# Mutating a minibinder against a DUF1566 domain-containing protein

The target was a DUF1566 domain-containing protein from Pseudomonadota.

Target sequence: MQQIRIPPLAEGEIYLCGLVNATGDVTHTILLPAEAEKRLSWPDAMEWAKSLNADLPTRAELVIAFEQHRSQFKEAAYWSNTPDADPEYAGWAWYQIFYDGKNDTSRGYELRARAVRRLTI

Starting binder sequence: MRIDVKNAESEEEAEFLEKRALQIAASNGIELDPSSKIEVIADPGLKGGKREVQVIVEKDDKEYLLPFTIDADEEAEAQ

All structures and outcomes here are a model's predictions, plausible but untested by experiment.

## Phenylalanine in place of Lys6

This mutant ranked worse than the starting design, which remained the baseline. Lys6, on the binder's first strand, had formed a salt bridge with the target's Glu110. Phenylalanine found no lasting partner, and binder Ile41 also lost touch with Glu110. Removing the positive charge beside that carboxylate probably cost more than small gains elsewhere returned.

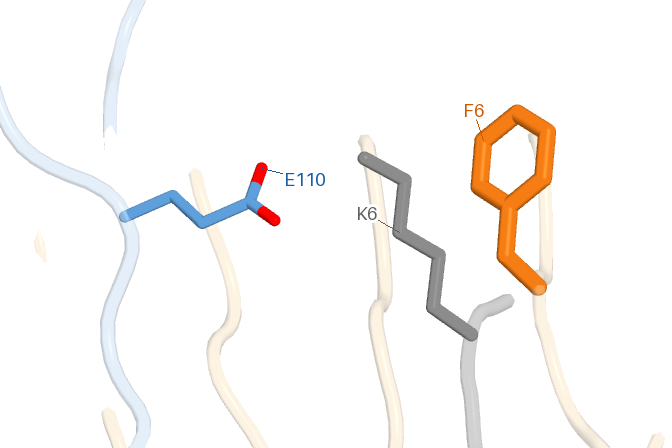
Phenylalanine in place of Lys6 near target Glu110, with the old side chain gray, the new one orange and target residues blue. In every panel, a dashed line is a polar contact in that particular model; a bond that most other predictions lack is treated as absent in the text.

## Aspartate in place of Gln54, arginine in place of Tyr64

The double mutant ranked far worse. On the binder's third strand, aspartate still touched target Tyr109 but lost Gln54's hydrogen bond to the backbone of target Glu110. On the fourth, arginine lay against target Tyr99, as Tyr64 had. Either the missing bond or the loss of an aromatic ring could have been responsible.

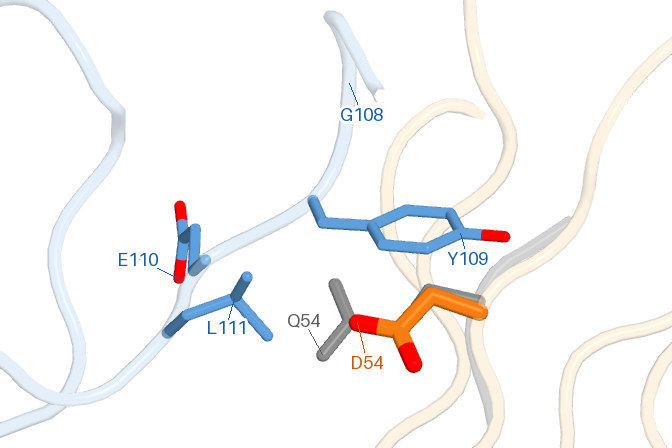
Aspartate in place of Gln54, with target Gly108 through Leu111.

## Leucine in place of Lys62

Leucine at this fourth-strand position ranked worse. It stayed against target Glu75 and reached target Tyr99, but could not reproduce lysine's salt bridge to Glu75. The added hydrophobic contact apparently did not compensate in this baseline.

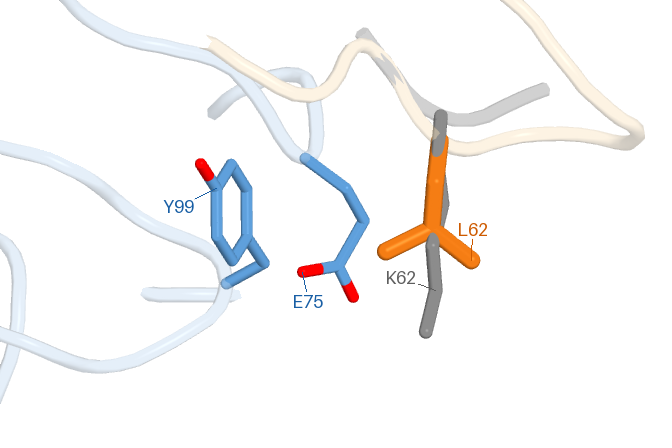
Leucine in place of Lys62, with target Glu75 and Tyr99.

## Glutamate in place of Lys47, alanine in place of Glu63

Together, these mutations ranked worse. The binder's loop residue Lys47 had rested against target Tyr89 and Trp92, whereas glutamate only grazed target Arg107. On the fourth strand, alanine kept the backbone hydrogen bond to target Glu75 but gave up Glu63's salt bridges to target Arg39 and Arg112 and its contact with Ala76. Both sites lost interactions, so neither could be singled out.

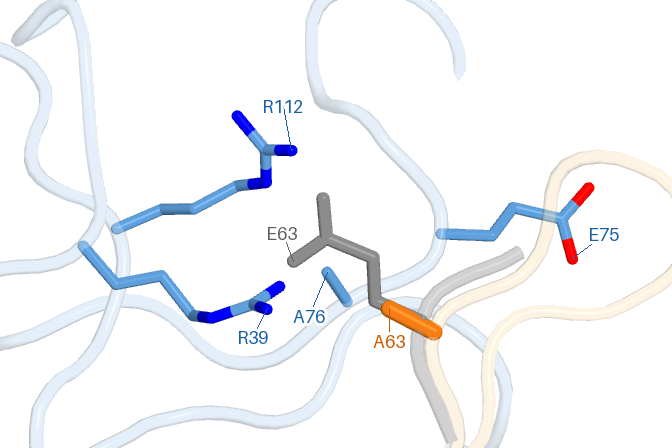
Alanine in place of Glu63, with target Arg39, Glu75, Ala76 and Arg112.

## Histidine in place of Glu63

Changed alone to histidine, position 63 gave a mutant that ranked far worse. The model could no longer place the binder reliably. A bulky, mostly neutral ring was presumably a poor substitute for a carboxylate pairing with target Arg39 and Arg112.

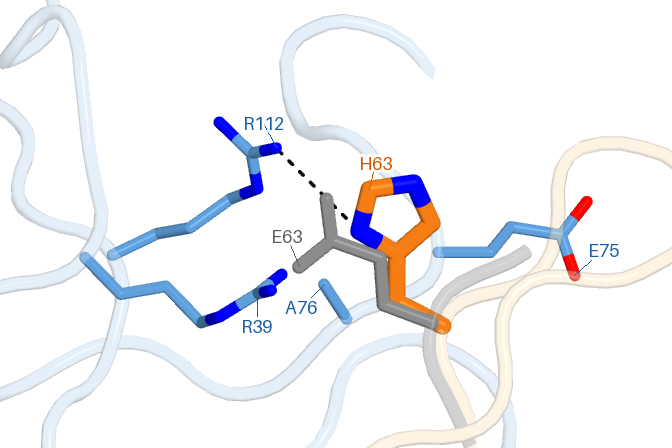
Histidine in place of Glu63, with target Arg39, Glu75, Ala76 and Arg112.

## Leucine in place of Ile41

This second-strand mutant ranked better and became the baseline. Isoleucine had touched only target Glu110, while leucine also reached Tyr109. Leucine branches farther from the backbone, which may have let it meet the ring. Binder Asp43 also settled against target Gly108, although Lys62 lost its salt bridge to target Glu75.

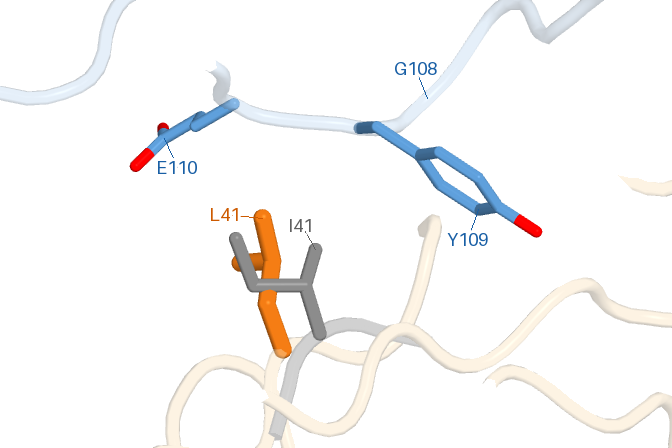
Leucine in place of Ile41, with target Gly108, Tyr109 and Glu110.

## Lysine in place of Glu52

Reversing this third-strand charge ranked worse. Glu52 had lain against target Trp92 and Tyr109 and hydrogen-bonded to Ser106, and lysine retained only the Tyr109 contact. A positive group probably suited this site poorly, with target Arg107 nearby.

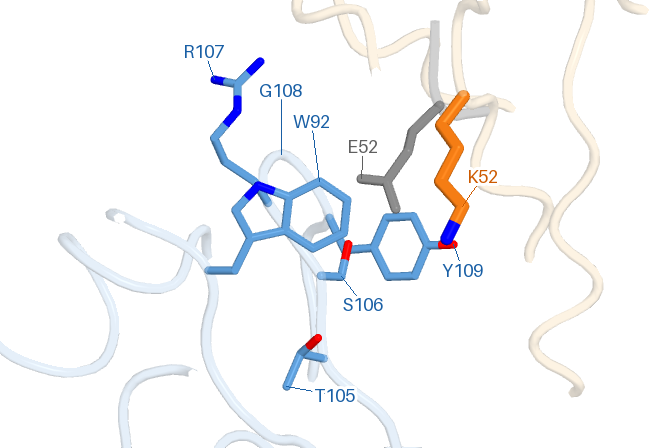
Lysine in place of Glu52, with target Trp92 and Thr105 through Tyr109.

## Leucine in place of Glu13, glutamate in place of Leu46

The pair ranked better, and both mutations were carried forward. Position 13, in the binder's first helix, had no persistent target contact before or after. In the loop, Leu46 had brushed target Arg107, and glutamate brushed Trp92 instead. Binder Pro44 gained contact with target Gly108 and Tyr109, while Asp43 left Gly108. These shifts did not clearly explain the gain or reveal which mutation produced it.

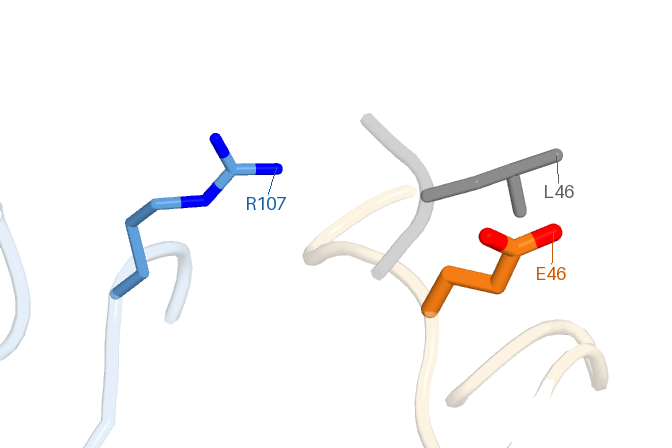
Glutamate in place of Leu46, with target Arg107.

## Histidine in place of Lys47

With histidine in this loop, the design ranked better and became the new baseline. Lys47 had by then lost steady contact with the target, and histidine restored the packing against target Tyr89 and Trp92, plausibly because a flat ring suits aromatic neighbors. Binder Asp43 regained its salt bridge to target Arg107 and its Gly108 contact, and the backbone of binder Glu46 hydrogen-bonded to Arg107. The Pro44 contacts and a hydrogen bond from Glu52 to target Tyr109 disappeared.

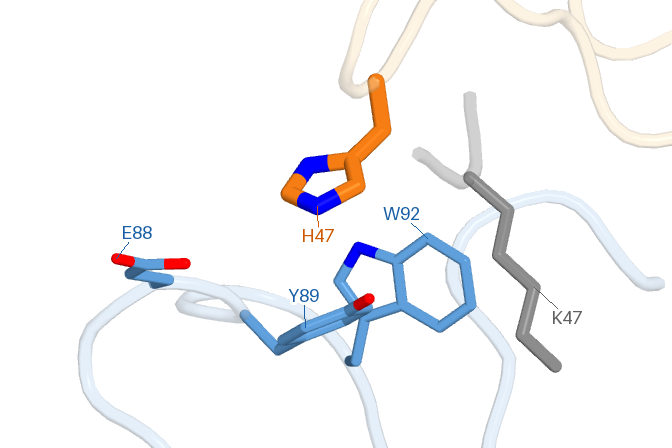
Histidine in place of Lys47, with the old binder laid onto the new pose, beside target Glu88, Tyr89 and Trp92.

## Glutamate in place of Asp61

The longer acid ranked about the same, so the baseline stood. Both residues only skimmed target Glu75 from a binder loop, leaving an extra methylene little to change.

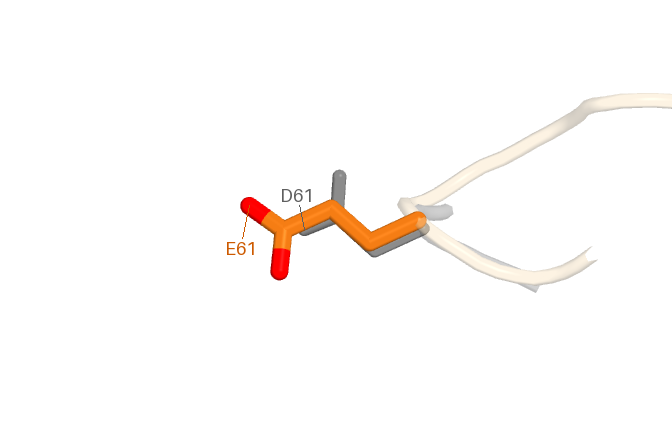
Glutamate in place of Asp61, with no target residue close enough to draw.

## Valine in place of Ile56

Shortening this third-strand residue left the ranking essentially unchanged, and isoleucine stayed. Valine leaned on target Arg39 just as isoleucine had, suggesting that the smaller branched side chain was enough.

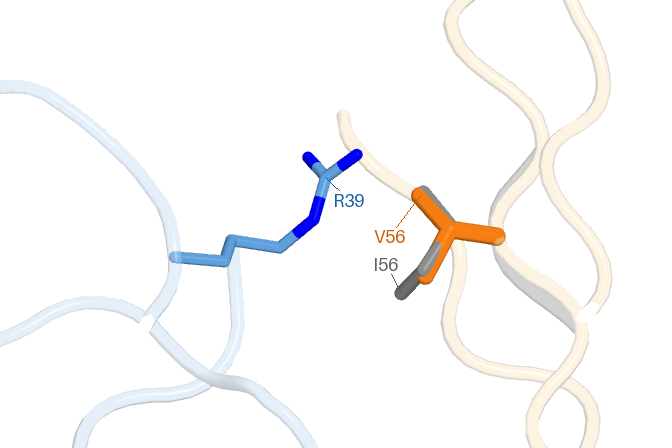
Valine in place of Ile56, with target Arg39.

## Arginine in place of Lys6, aspartate in place of Glu52

This combination ranked level with the baseline and was not kept. Arginine preserved the salt bridge to target Glu110. Glu52 had contacted target Trp92, Ser106 and Tyr109, hydrogen-bonding to Ser106 and the backbone of Arg107 and Gly108, yet the shorter aspartate merely grazed Trp92. Charge may have mattered more than those bonds, unless the arginine masked a loss.

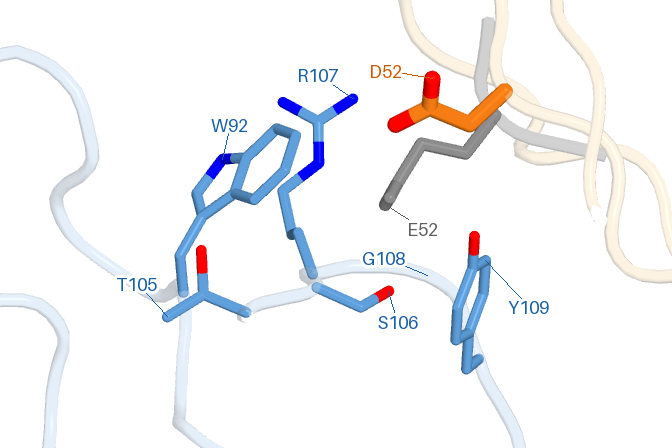
Aspartate in place of Glu52, with target Trp92 and Thr105 through Tyr109.

## Isoleucine in place of Lys62

The isoleucine mutant ranked no differently to speak of and was set aside. Like leucine earlier, it touched target Glu75 and Tyr99. This time, however, the baseline's lysine had no salt bridge to lose, which may explain the milder result.

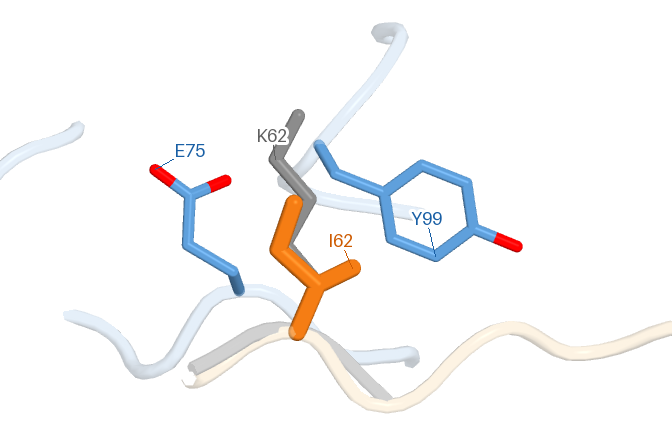
Isoleucine in place of Lys62, with target Glu75 and Tyr99.

## Tyrosine in place of Gly45

Adding a ring to this loop position ranked about even, and glycine remained. The hydrogen bond to target Arg107 came from the binder's backbone and survived, although the one from neighboring Glu46 did not. The ring itself found no partner.

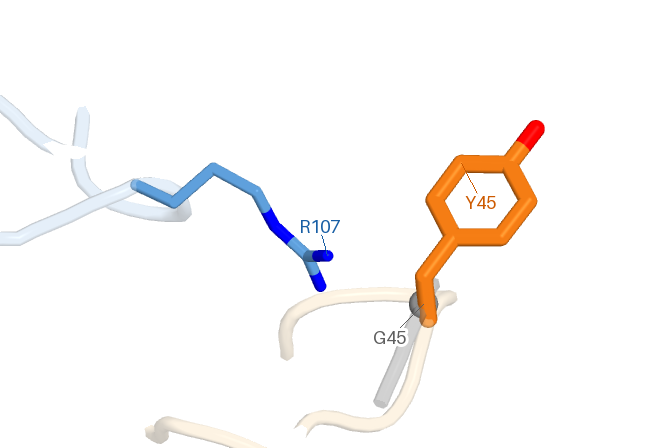
Tyrosine in place of Gly45, with target Arg107.

## Arginine in place of Glu52

Arginine at position 52 ranked worse. It touched target Trp92 and hydrogen-bonded to the backbone of Thr105, but lost glutamate's interactions with Ser106 through Tyr109. Since aspartate had also shed these without an evident penalty, the positive charge shared by lysine and arginine seemed the likelier problem.

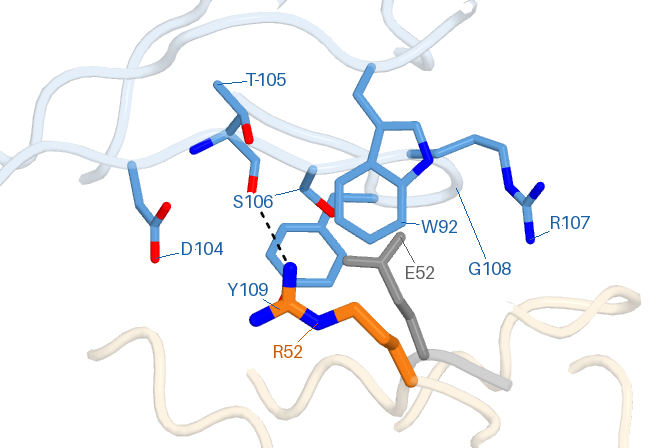
Arginine in place of Glu52, with target Trp92 and Asp104 through Tyr109.

## Arginine in place of Glu39

This second-strand charge reversal ranked much like the baseline and was not adopted. A salt bridge to the target's Arg39 gave way to neighboring positive charges, and binder Ile56 lost contact with that target residue. The contacts did not explain the tolerance, though binder Glu58 and Glu63 still paired with it.

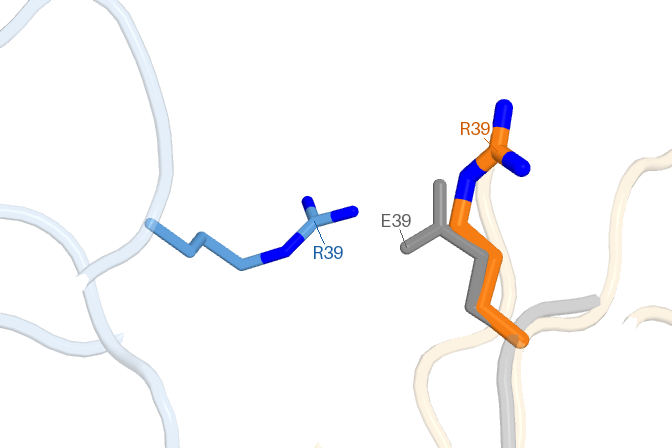
Arginine in place of binder Glu39, with target Arg39.

## Lysine in place of Glu63

The lysine mutant ranked far worse. As with histidine, no dependable binding arrangement emerged. The mutation replaced the acidic partner of target Arg39 and Arg112 with a charge expected to repel them.

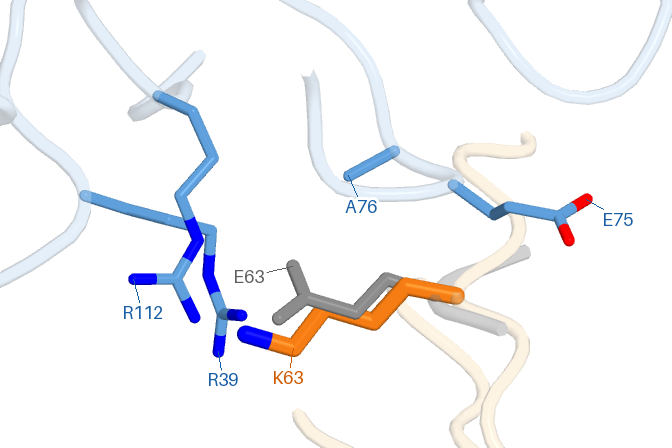
Lysine in place of Glu63, laid onto the earlier design's pose, with target Arg39, Glu75, Ala76 and Arg112.

## Glutamate in place of Leu41, histidine in place of Asp61

These mutations ranked worse as a pair. Glutamate lost leucine's packing against target Tyr109 and Glu110 and put a negative charge beside the latter. Histidine, like aspartate, hardly reached target Glu75. Position 41 was the more plausible cause, but the pairing left that unproven.

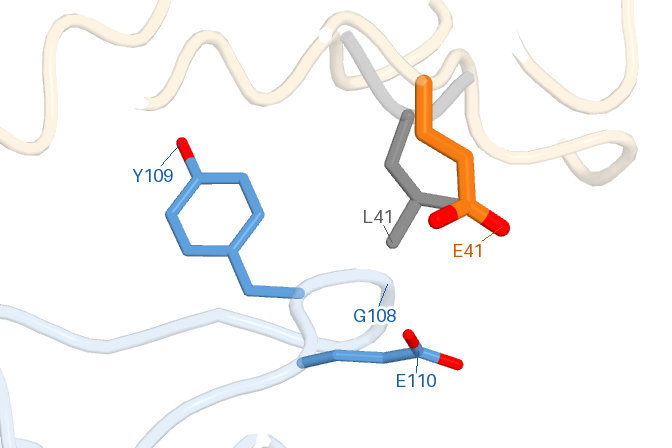
Glutamate in place of Leu41, with target Gly108, Tyr109 and Glu110.

## The final design and what the predictions favor

The best design carried leucine in place of Glu13 and Ile41, glutamate in place of Leu46, and histidine in place of Lys47. It ranked far better than the start, with a confidently predicted interface.

Final binder sequence: MRIDVKNAESEELAEFLEKRALQIAASNGIELDPSSKIEVLADPGEHGGKREVQVIVEKDDKEYLLPFTIDADEEAEAQ

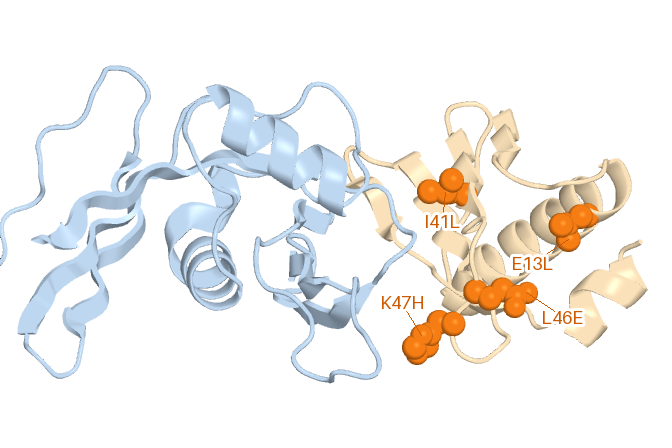
The final complex, with the target pale blue, the binder pale orange and side chains that differ from the start as orange spheres.

The predictions most clearly favored glutamate at binder position 63, paired with target Arg39 and Arg112. They also favored a positive residue at 6 facing target Glu110, leucine at 41 against target Tyr109 and Glu110, histidine at 47 against target Tyr89 and Trp92, and an acid at 52 near target Ser106 and Arg107.

Gln54 and Tyr64 looked worth preserving, although they were only changed together. Binder Asp43 and Glu58 supplied salt bridges, and Leu65 and Pro67 covered target Tyr109, but these were never mutated. Positions 39, 45, 56 and 61 tolerated their single mutations, while the response at 62 varied with the mutation and baseline.

The modelled results argued against histidine or lysine at 63, a positive charge at 52, phenylalanine at 6 and, less certainly, an acid at 41 beside the target's Glu110.